Scientist: A tryptophan on one of the target's helices meets both chains of our antibody Fv. The target is heme-binding protein 1 from Daphnia, possibly just one domain of it.

Target sequence: MTSIRKDYEERIYPPQTWVRTSMRNNSREDCTYPMFWKLFNYISGQNGRQLKIPMTAPVSVLVQPDDDQCGGAAAGDLQTTFTMAFYIPAPFDQDPPEPNESSVTIEYRPELRIFVRTYGGFTNDRIDQEERCHLLASLTAEDREMVQQSQPGSVHYCAGYDPPLKLFFRRNEIWLPIIQPGLTGVNNQSDGITTILTP

Starting Fv: VH: EVQLVESGGGLVQPGGSLRLSCAASGFTISDYFMHWVRQAPGKGLEWVARINADGGSARYADSVKGRFTISADTSKNTAYLQMNSLRAEDTAVYYCSRLEDEEFFALGVWGQGTLVTVSS VL: DIQMTQSPSSLSASVGDRVTITCRASQDISNGLAWYQQKPGKAPKLLIYSAIFLQSGVPSRFSGSRSGTDFTLTISSLQPEDFATYYCQQIYSPKGTFGQGTKVEIK

Folding the sequences together gives this model.
């Protein structure tokens, strides 16, 4: 793994199981609490086997805006699909219980290769956009090519390691997923490509 | 020790204005969501407004939208509620509160409140 | 906006009684509910967060539970110091709306 020590690193995650929920809104802030509570409900026993699953870190949020993310657009007017997910740890990951709520689903996320920018402090829609744009601008030409070859490059993940709104030693991350060569094929099965770019 | 102290309440005529202050100590307000909650005499609690930690995003109850403005001054570690076009129904004790992450967004820190009376 | 309907509006009970206060949400809010105690002339005090968790320093006679959109605060053995008004608040959304309150009077 050749990590660039400037403003980002490259990371590879093995296949992982996540529980997720999505909301569409022009403000991540207005979506964060409802999405959190839906997922918390699942891990607290609102599932087919009434299992309690440990809450994990990081929490990931896939951000899929309707429009371009860089360039200082009026963020408050953009409609965005946010998908929040909790990582499901062993031993629950191999056979996670079925969610009781239809808006909550299990994601079997494949091996994920990402470029990661880590930053501290508070985060919101504006800061998220600034940090993502910083990450994009800091990429090497080779790494930028890999991001551009991924499906519509307007999507990214925000990852948080701390409760929202917490101070000191906050660890926030921007994840830019990249696809392995040969994963961009078009067919009626969207699992591989859609999973990498769009859950 | 974490504390919130409200000030700036008083008697004001309908149509008038007041600015409430919420001075924080023991923590940095820019790291938290700060809320205003009010309670009319003999009545229940009513959420009024919230400002996010960076001071860039505010939300308001429908009853005060367009008349009240929540803000923060991080250099003074103080949140504010500017109340304009005051009405008799705005008469209440106004509490400042801090939203808690560890308590899943509950309001765990409260000030003592400041009374606003809107009367001719 | 999420409406919180709290009942009863008031009740009287004796020391030692089991007291139950109910709050119903107008939609699913998961465990996104907090309970507060307010004594006359004082600010509210957080009792229960996430519907079921007891705040630090709150006596164990207080408990919270959830069944769907119905939430319950229970005082297992009422004490003289429990004379207060109790409020639920949905903490599911940033516009955290409150229930109307329940006044508990002790005889």
């Amino acid at each position: 793994m050749t990590s660039i020590r400037k403003d980002y690193e490259e990371r590879i995650y093995p296949p992982q199981t996540w529980v997720r929920t999505s909301m569409r809104n022009n403000s991540r802030e207005d979506c964060t609490y409802p999405m959190f509570w839906k997922l918390f409900n699942y891990i607290s026993g609102q599932n087919g086997r009434q299992l309690k699953i440990p809450m994990t870190a990081p929490v990931s949020v896939l951000v899929q805006p309707d429009d371009d993310q860089c360039g200082g657009a009026a963020a408050g007017d953009l409609q965005t699909t946010f998908t929040m997910a909790f990582y499901i740890p062993a031993p629950f990951d191999q056979d996670p219980p079925e969610p009781n709520e239809s808006s909550v689903t299990i994601e079997y996320r494949p091996e994920l290769r990402i470029f990661v920018r880590t930053y501290g402090g508070f985060t919101n829609d504006r800061i998220d956009q600034e940090e993502r744009c910083h990450l994009l601008a800091s990429l090497t030409a080779e790494d930028r090519e890999m991001v551009q070859q991924s499906q519509p490059g307007s999507v990214h993940y925000c990852a948080g390691y701390d409760p929202p709104l917490k101070l000191f030693f906050r660890r926030n991350e921007i994840w830019l997923p990249i696809i392995q060569p040969g994963l961009t094929g078009v067919n009626n099965q969207s699992d591989g490509i859609t999973t990498i770019l769009t859950p | 020790e974490v504390q919130l102290v409200e000030s700036g309440g008083g008697l004001v005529q309908p149509g008038g204005s007041l600015r409430l202050s919420c001075a924080a100590s023991g923590f940095t307000i820019s790291d938290y969501f700060m809320h205003w909650v009010r309670q009319a005499p003999g009545k229940g609690l009513e959420w009024v407004a919230r400002i996010n930690a960076d001071g860039g995003s505010a939300r308001y109850a429908d009853s005060v939208k367009g008349r009240f403005t929540i803000s923060a001054d991080t250099s003074k570690n103080t949140a504010y509620l500017q109340m304009n076009s005051l009405r008799a129904e705005d008469t209440a004790v106004y509490y400042c509160s801090r939203l808690e992450d560890e308590e899943f967004f509950a309001l765990g820190v409260w000030g003592q409140g400041t009374l606003v009376t809107v009367s001719s | 906006d999420i409406q919180m309907t709290q009942s009863p509006s008031s009740l009287s009970a004796s020391v030692g009684d089991r007291v139950t206060i109910t709050c119903r949400a107008s939609q699913d809010i998961s465990n996104g509910l907090a309970w507060y105690q307010q004594k006359p002339g004082k600010a509210p005090k957080l009792l229960i967060y996430s519907a079921i968790f007891l705040q630090s320093g709150v006596p164990s006679r207080f408990s919270g539970s959830r069944s769907g959109t119905d939430f319950t605060l229970t005082i297992s053995s009422l004490q003289p110091e429990d004379f207060a008004t109790y409020y639920c608040q949905q903490i599911y959304s940033p516009k955290g709306t409150f229930g109307q309150g329940t006044k508990v009077e002790i005889k």

What surrounds that tryptophan?

Colleague: It is W37, in an aromatic patch with Y33, F36 and F40. Nearby lie acidic E29 and D30, and loops carrying F122, N124 and L165 through F168. All structures and binding changes here come from computer prediction, with no laboratory measurement. Numbering runs sequentially along each chain. Antibody residues are marked heavy or light, and unmarked ones are the target's.

Scientist: What does heavy D101E do in CDR-H3?

Colleague: It is predicted to boost binding. The aspartate lies against P163 through K166 and hydrogen-bonds to the backbone of L165 and K166. Glutamate gives up those bonds and rests on L165 and L167, while heavy F104 gains contact with L165. The longer side chain may let the loop settle better. This becomes the parent sequence.

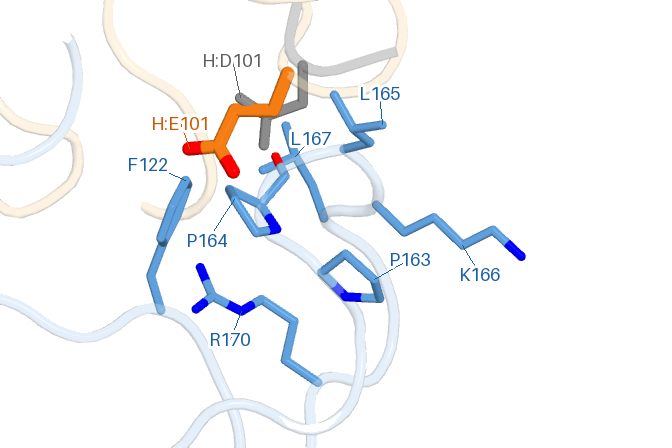
Heavy D101E beside target P163 through L167, with the old side chain gray, the new one orange and target residues blue. Each close-up shows one of several predicted models, with close polar atoms joined by dashes; the text counts only contacts that most of the models share.

Scientist: How about heavy Y32W and A53L with light S30T?

Colleague: That variant ranks far lower, with no reliable placement on the target. In the parent, heavy Y32 touches F168, heavy A53 touches F122, and light S30 hydrogen-bonds to N41 and the W37 backbone. Each replacement is bulkier, so crowding is plausible, but no single mutation can be blamed.

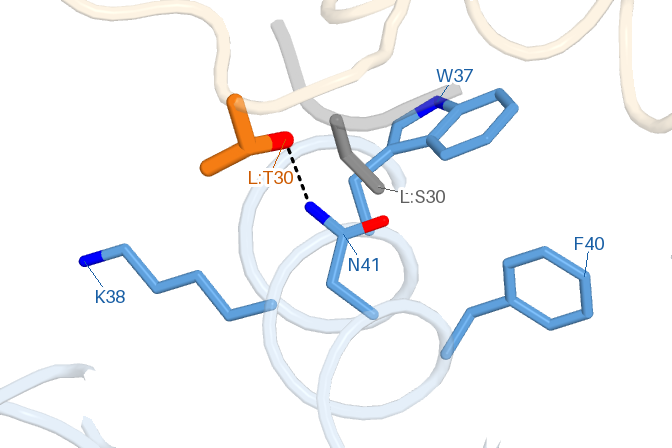
Light S30T with target W37, K38, F40 and N41.

Scientist: And heavy N52S with heavy E102Y?

Colleague: The pair is expected to hurt badly. Heavy N52 in the parent hydrogen-bonds to E29, and heavy E102 lies against K166. Serine may fall short, and tyrosine removes a negative charge beside a lysine, but the variant's structure is too uncertain to confirm either idea.

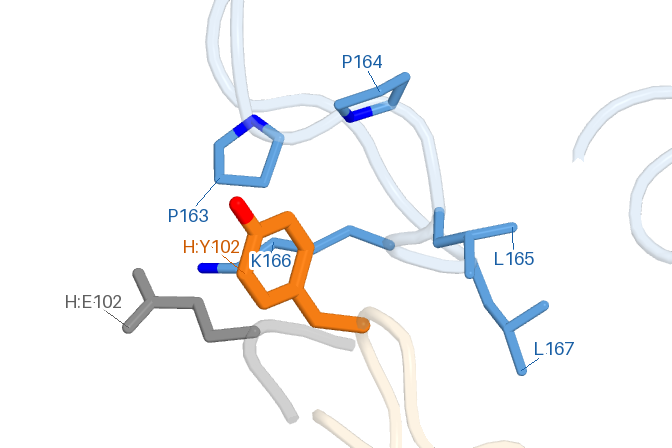
Heavy E102Y near target L165, K166 and L167.

Scientist: What happens with heavy G55I and S57Q plus light P94I?

Colleague: The calculation favors them, and all three carry forward. Heavy position 55 in CDR-H2 goes from no stable contact to nestling against F122, N124 and I127. Heavy Q57 keeps the serine's hydrogen bond to E29 and adds one to N124. Light I94 in CDR-L3 covers Y33, as proline does, and also reaches E29.

Heavy R59 gains a salt bridge to E29 and heavy R50 a hydrogen bond to Y33, though heavy N52 and D54 lose polar contacts. The added burial probably outweighs those losses, but the credit is shared.

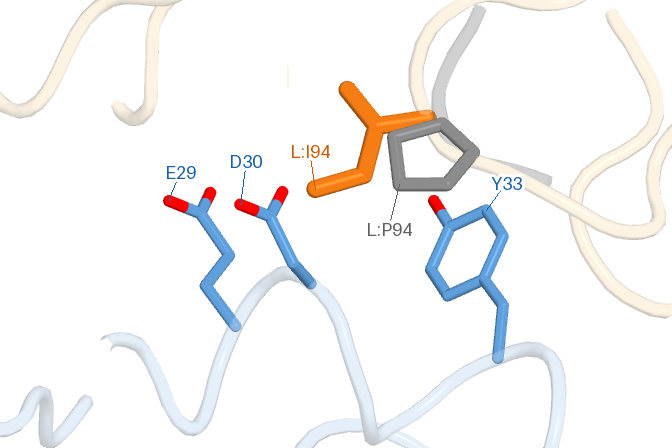
Light P94I with target E29, D30 and Y33.

Scientist: What about light I91V?

Colleague: Predicted binding is essentially unchanged, so the parent sequence stays. Valine loses the isoleucine's packing against W37 but keeps the hydrogen bond to it. That bond comes from the antibody's backbone, which may explain why a shorter side chain is tolerated.

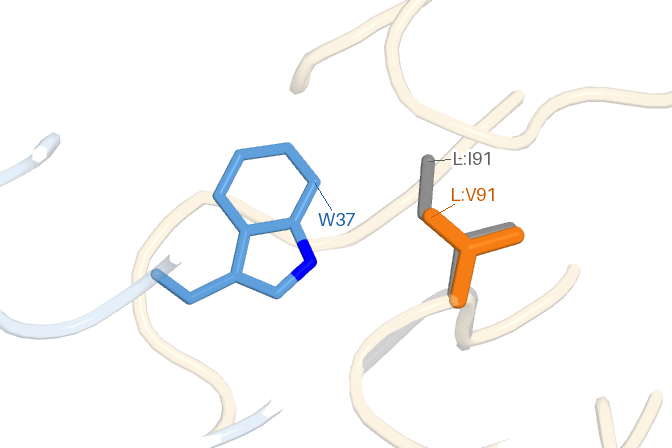
Light I91V beside target W37.

Scientist: Suppose CDR-L3 takes light Y92M, S93P and I94T.

Colleague: That is predicted to diminish binding sharply, leaving no trustworthy complex. The parent's light Y92 rests on P34 and W37, light S93 grazes Y33, and light I94 covers E29 and Y33. Losing the ring, constraining the backbone with proline or making the isoleucine site polar could each disturb this fit.

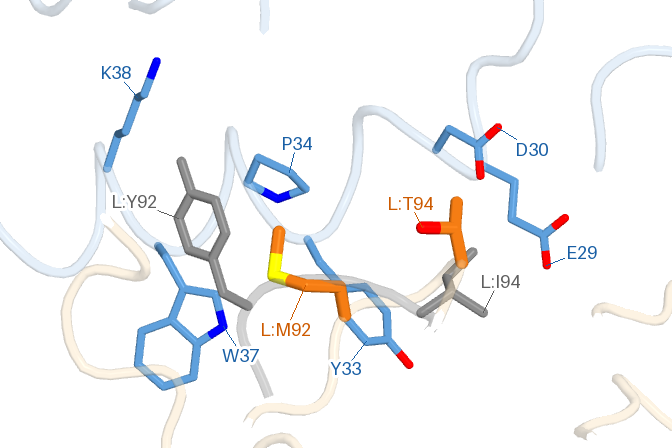
Light Y92M and I94T overlaid on the parent's pose, near target E29, Y33, P34 and W37.

Scientist: How do heavy N52L and light K95Y fare?

Colleague: Together they are expected to enhance affinity, giving a new parent sequence. Heavy N52 by now leans on F122 without its bond to E29, and leucine keeps that contact with a greasier side chain suited to the ring. Light K95 has no lasting contact, whereas tyrosine both lies against D30 and hydrogen-bonds to it. Heavy R59 also picks up a bond to S27, while heavy F33 leaves F122. Either mutation could drive the gain.

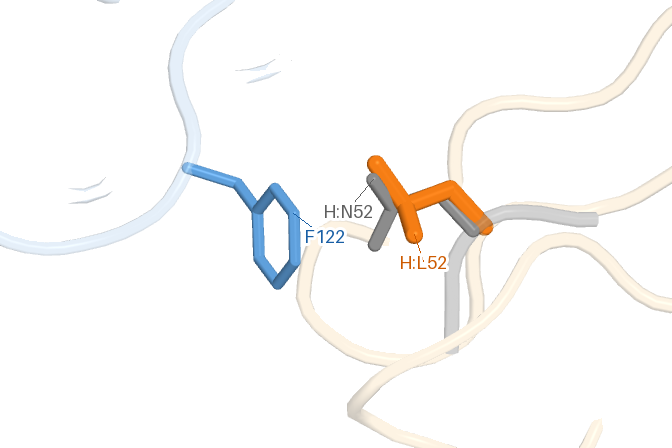
Heavy N52L against target F122.

Scientist: What of heavy D54E and F104L with light G32A?

Colleague: The variant ranks about level and is not kept. Either acid at heavy 54 touches F122. Heavy L104 still meets F36, W37 and F40 but loses L165. Light A32 presses on W37, which glycine only brushes, while light N31 loses that contact. Small gains and losses may cancel.

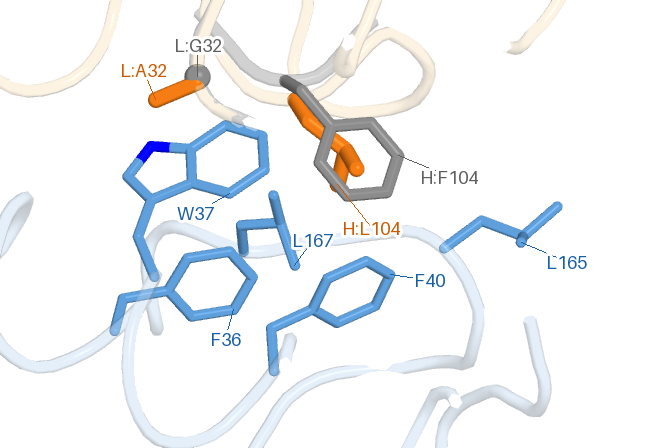
Heavy F104L and light G32A with target F36, W37, F40 and L165.

Scientist: And heavy L99V alone?

Colleague: It is strongly disfavored by the calculation. The leucine only skims Y33, valine makes no consistent contact, and light Y95 stops packing against D30. Those changes hardly explain so large a drop. Perhaps leucine supports the shape of CDR-H3 in a way that shorter, beta-branched valine cannot.

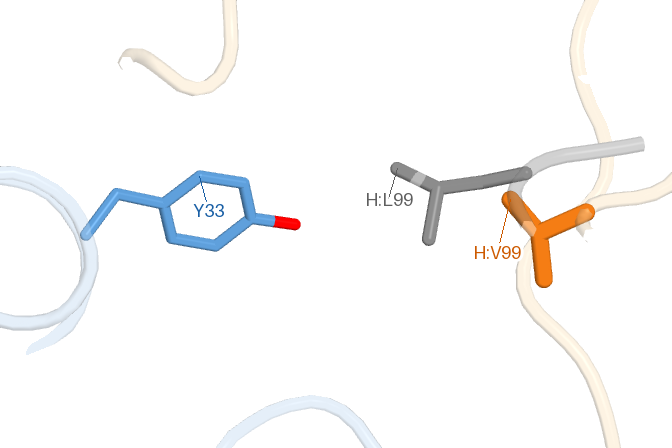
Heavy L99V near target Y33.

Scientist: What comes of heavy R50W, D54I and F104T?

Colleague: They are expected to reduce affinity greatly, and the variant finds no convincing position. In the parent, heavy R50 forms a salt bridge with E29 and a hydrogen bond with Y33, heavy D54 touches F122, and heavy F104 sits among F36, W37, F40 and L165. Tryptophan cannot replace the charge, and threonine is small and polar for that aromatic patch. Both are plausible causes, but neither is isolated.

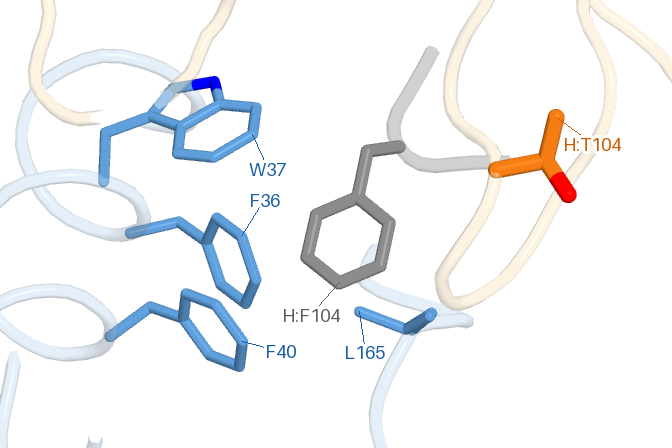
Heavy F104T overlaid on the parent's pose, with target F36, W37, F40 and L165.

Scientist: How about heavy L99N and F105Y with light S93E?

Colleague: This combination ranks much lower, with no dependable binding geometry. The parent's heavy F105 is tucked against Y33, F36, W37 and L167, where a hydroxyl might be hard to bury. Heavy L99 and light S93 only graze Y33. Given the valine result, losing the leucine could be enough by itself.

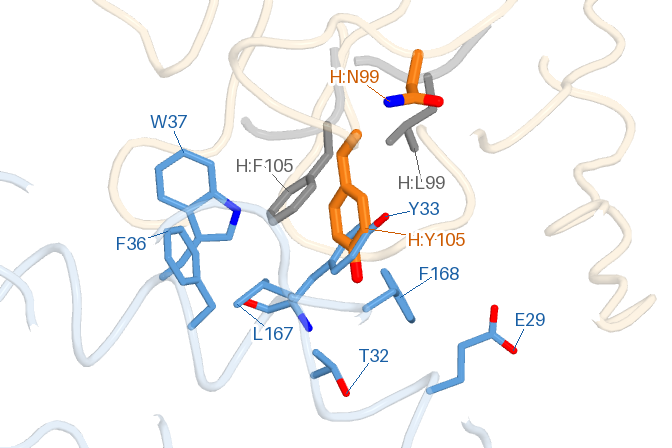
Heavy F105Y and L99N overlaid on the parent's pose, near target Y33, F36, W37 and L167.

Scientist: What does light I91V do in the current parent sequence?

Colleague: Again it makes no appreciable difference to predicted binding, and isoleucine stays. The backbone bond to W37 survives, although both this side chain and light S50 stop packing on the tryptophan. Those peripheral contacts seem to contribute little.

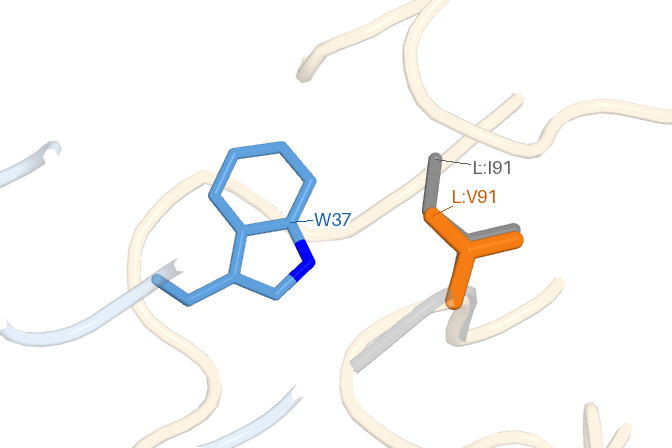
Light I91V next to target W37.

Scientist: And heavy F104L and G108A with light S30V?

Colleague: The calculation is indifferent, so the parent sequence stands. Heavy L104 again holds F36, W37 and F40 while releasing L165. Neither residue at heavy 108 engages the target, and light V30 touches W37 and N41 just as serine does. Two level results suggest heavy 104 can manage without a ring.

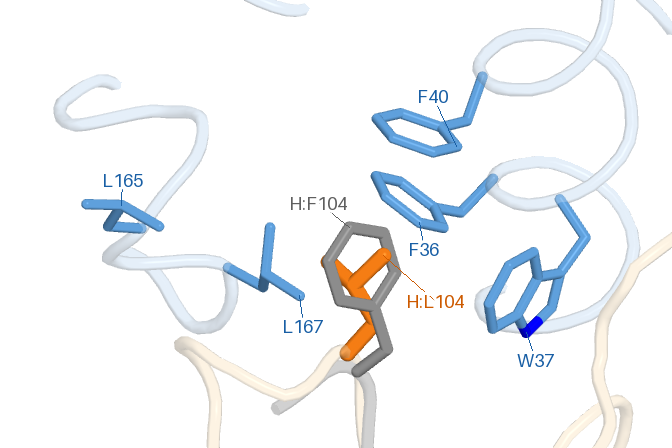
Heavy F104L among target F36, W37, F40 and L165.

Scientist: What about heavy R59K, E102L and F105W?

Colleague: That set is expected to hurt. Lysine keeps the salt bridge to D30 but loses arginine's bridge to E29 and hydrogen bond to S27. Heavy L102 drops the glutamate's faint contact with K166, and heavy W105 has the same four partners as phenylalanine. The thinner polar network is a likely cause, since arginine's broad tip can engage more partners, though the other mutations may contribute.

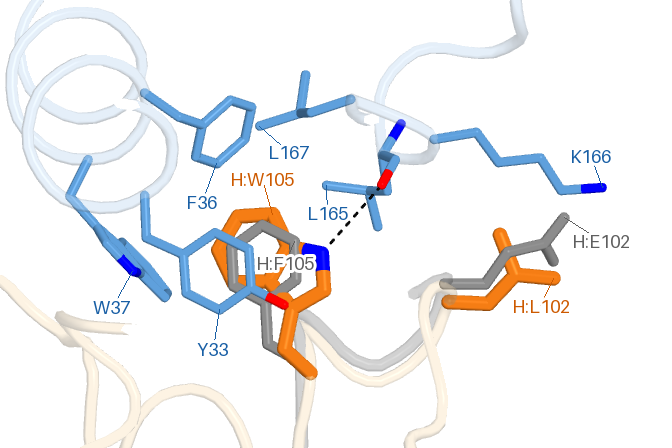
Heavy F105W and E102L with target Y33, F36, W37, L165 and K166.

Scientist: Which design comes out best overall?

Colleague: The one carrying heavy N52L, G55I, S57Q and D101E with light P94I and K95Y. It ranks far above the start, with a confidently predicted interface, though real binding remains unknown.

Final Fv: VH: EVQLVESGGGLVQPGGSLRLSCAASGFTISDYFMHWVRQAPGKGLEWVARILADIGQARYADSVKGRFTISADTSKNTAYLQMNSLRAEDTAVYYCSRLEEEEFFALGVWGQGTLVTVSS VL: DIQMTQSPSSLSASVGDRVTITCRASQDISNGLAWYQQKPGKAPKLLIYSAIFLQSGVPSRFSGSRSGTDFTLTISSLQPEDFATYYCQQIYSIYGTFGQGTKVEIK

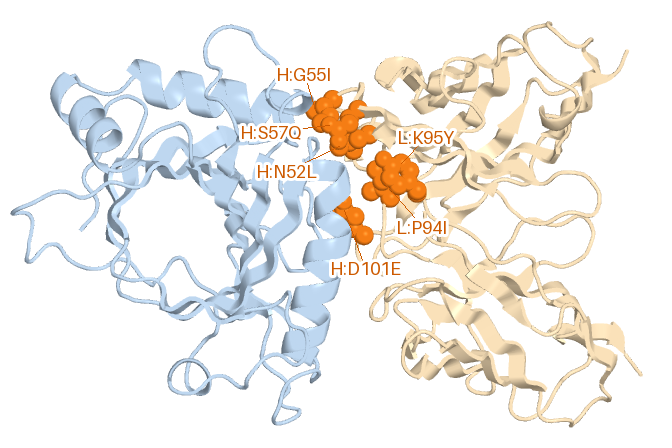
The whole final complex, with the target pale blue, the antibody pale orange and side chains that differ from the start as orange spheres.

Scientist: So what does this target want from a binder?

Colleague: The predictions favor hydrophobic cover for the W37 patch: phenylalanine at heavy 105, phenylalanine or leucine at heavy 104, tyrosine at light 92, and isoleucine or valine at light 91 with its backbone hydrogen bond. Around F122, they favor aliphatic side chains at heavy 52 and 55. E29 and D30 suit arginines at heavy 50 and 59, supported by hydrogen bonds from heavy Q57 and light Y95 and packing from light I94. Much of this rests on grouped mutations.

Single mutations support glutamate over aspartate at heavy 101 and keeping leucine at heavy 99, despite its slight contact. The predictions argue against combinations that remove those arginines, put polar groups into the aromatic patch or rework light 92 through 94 all at once.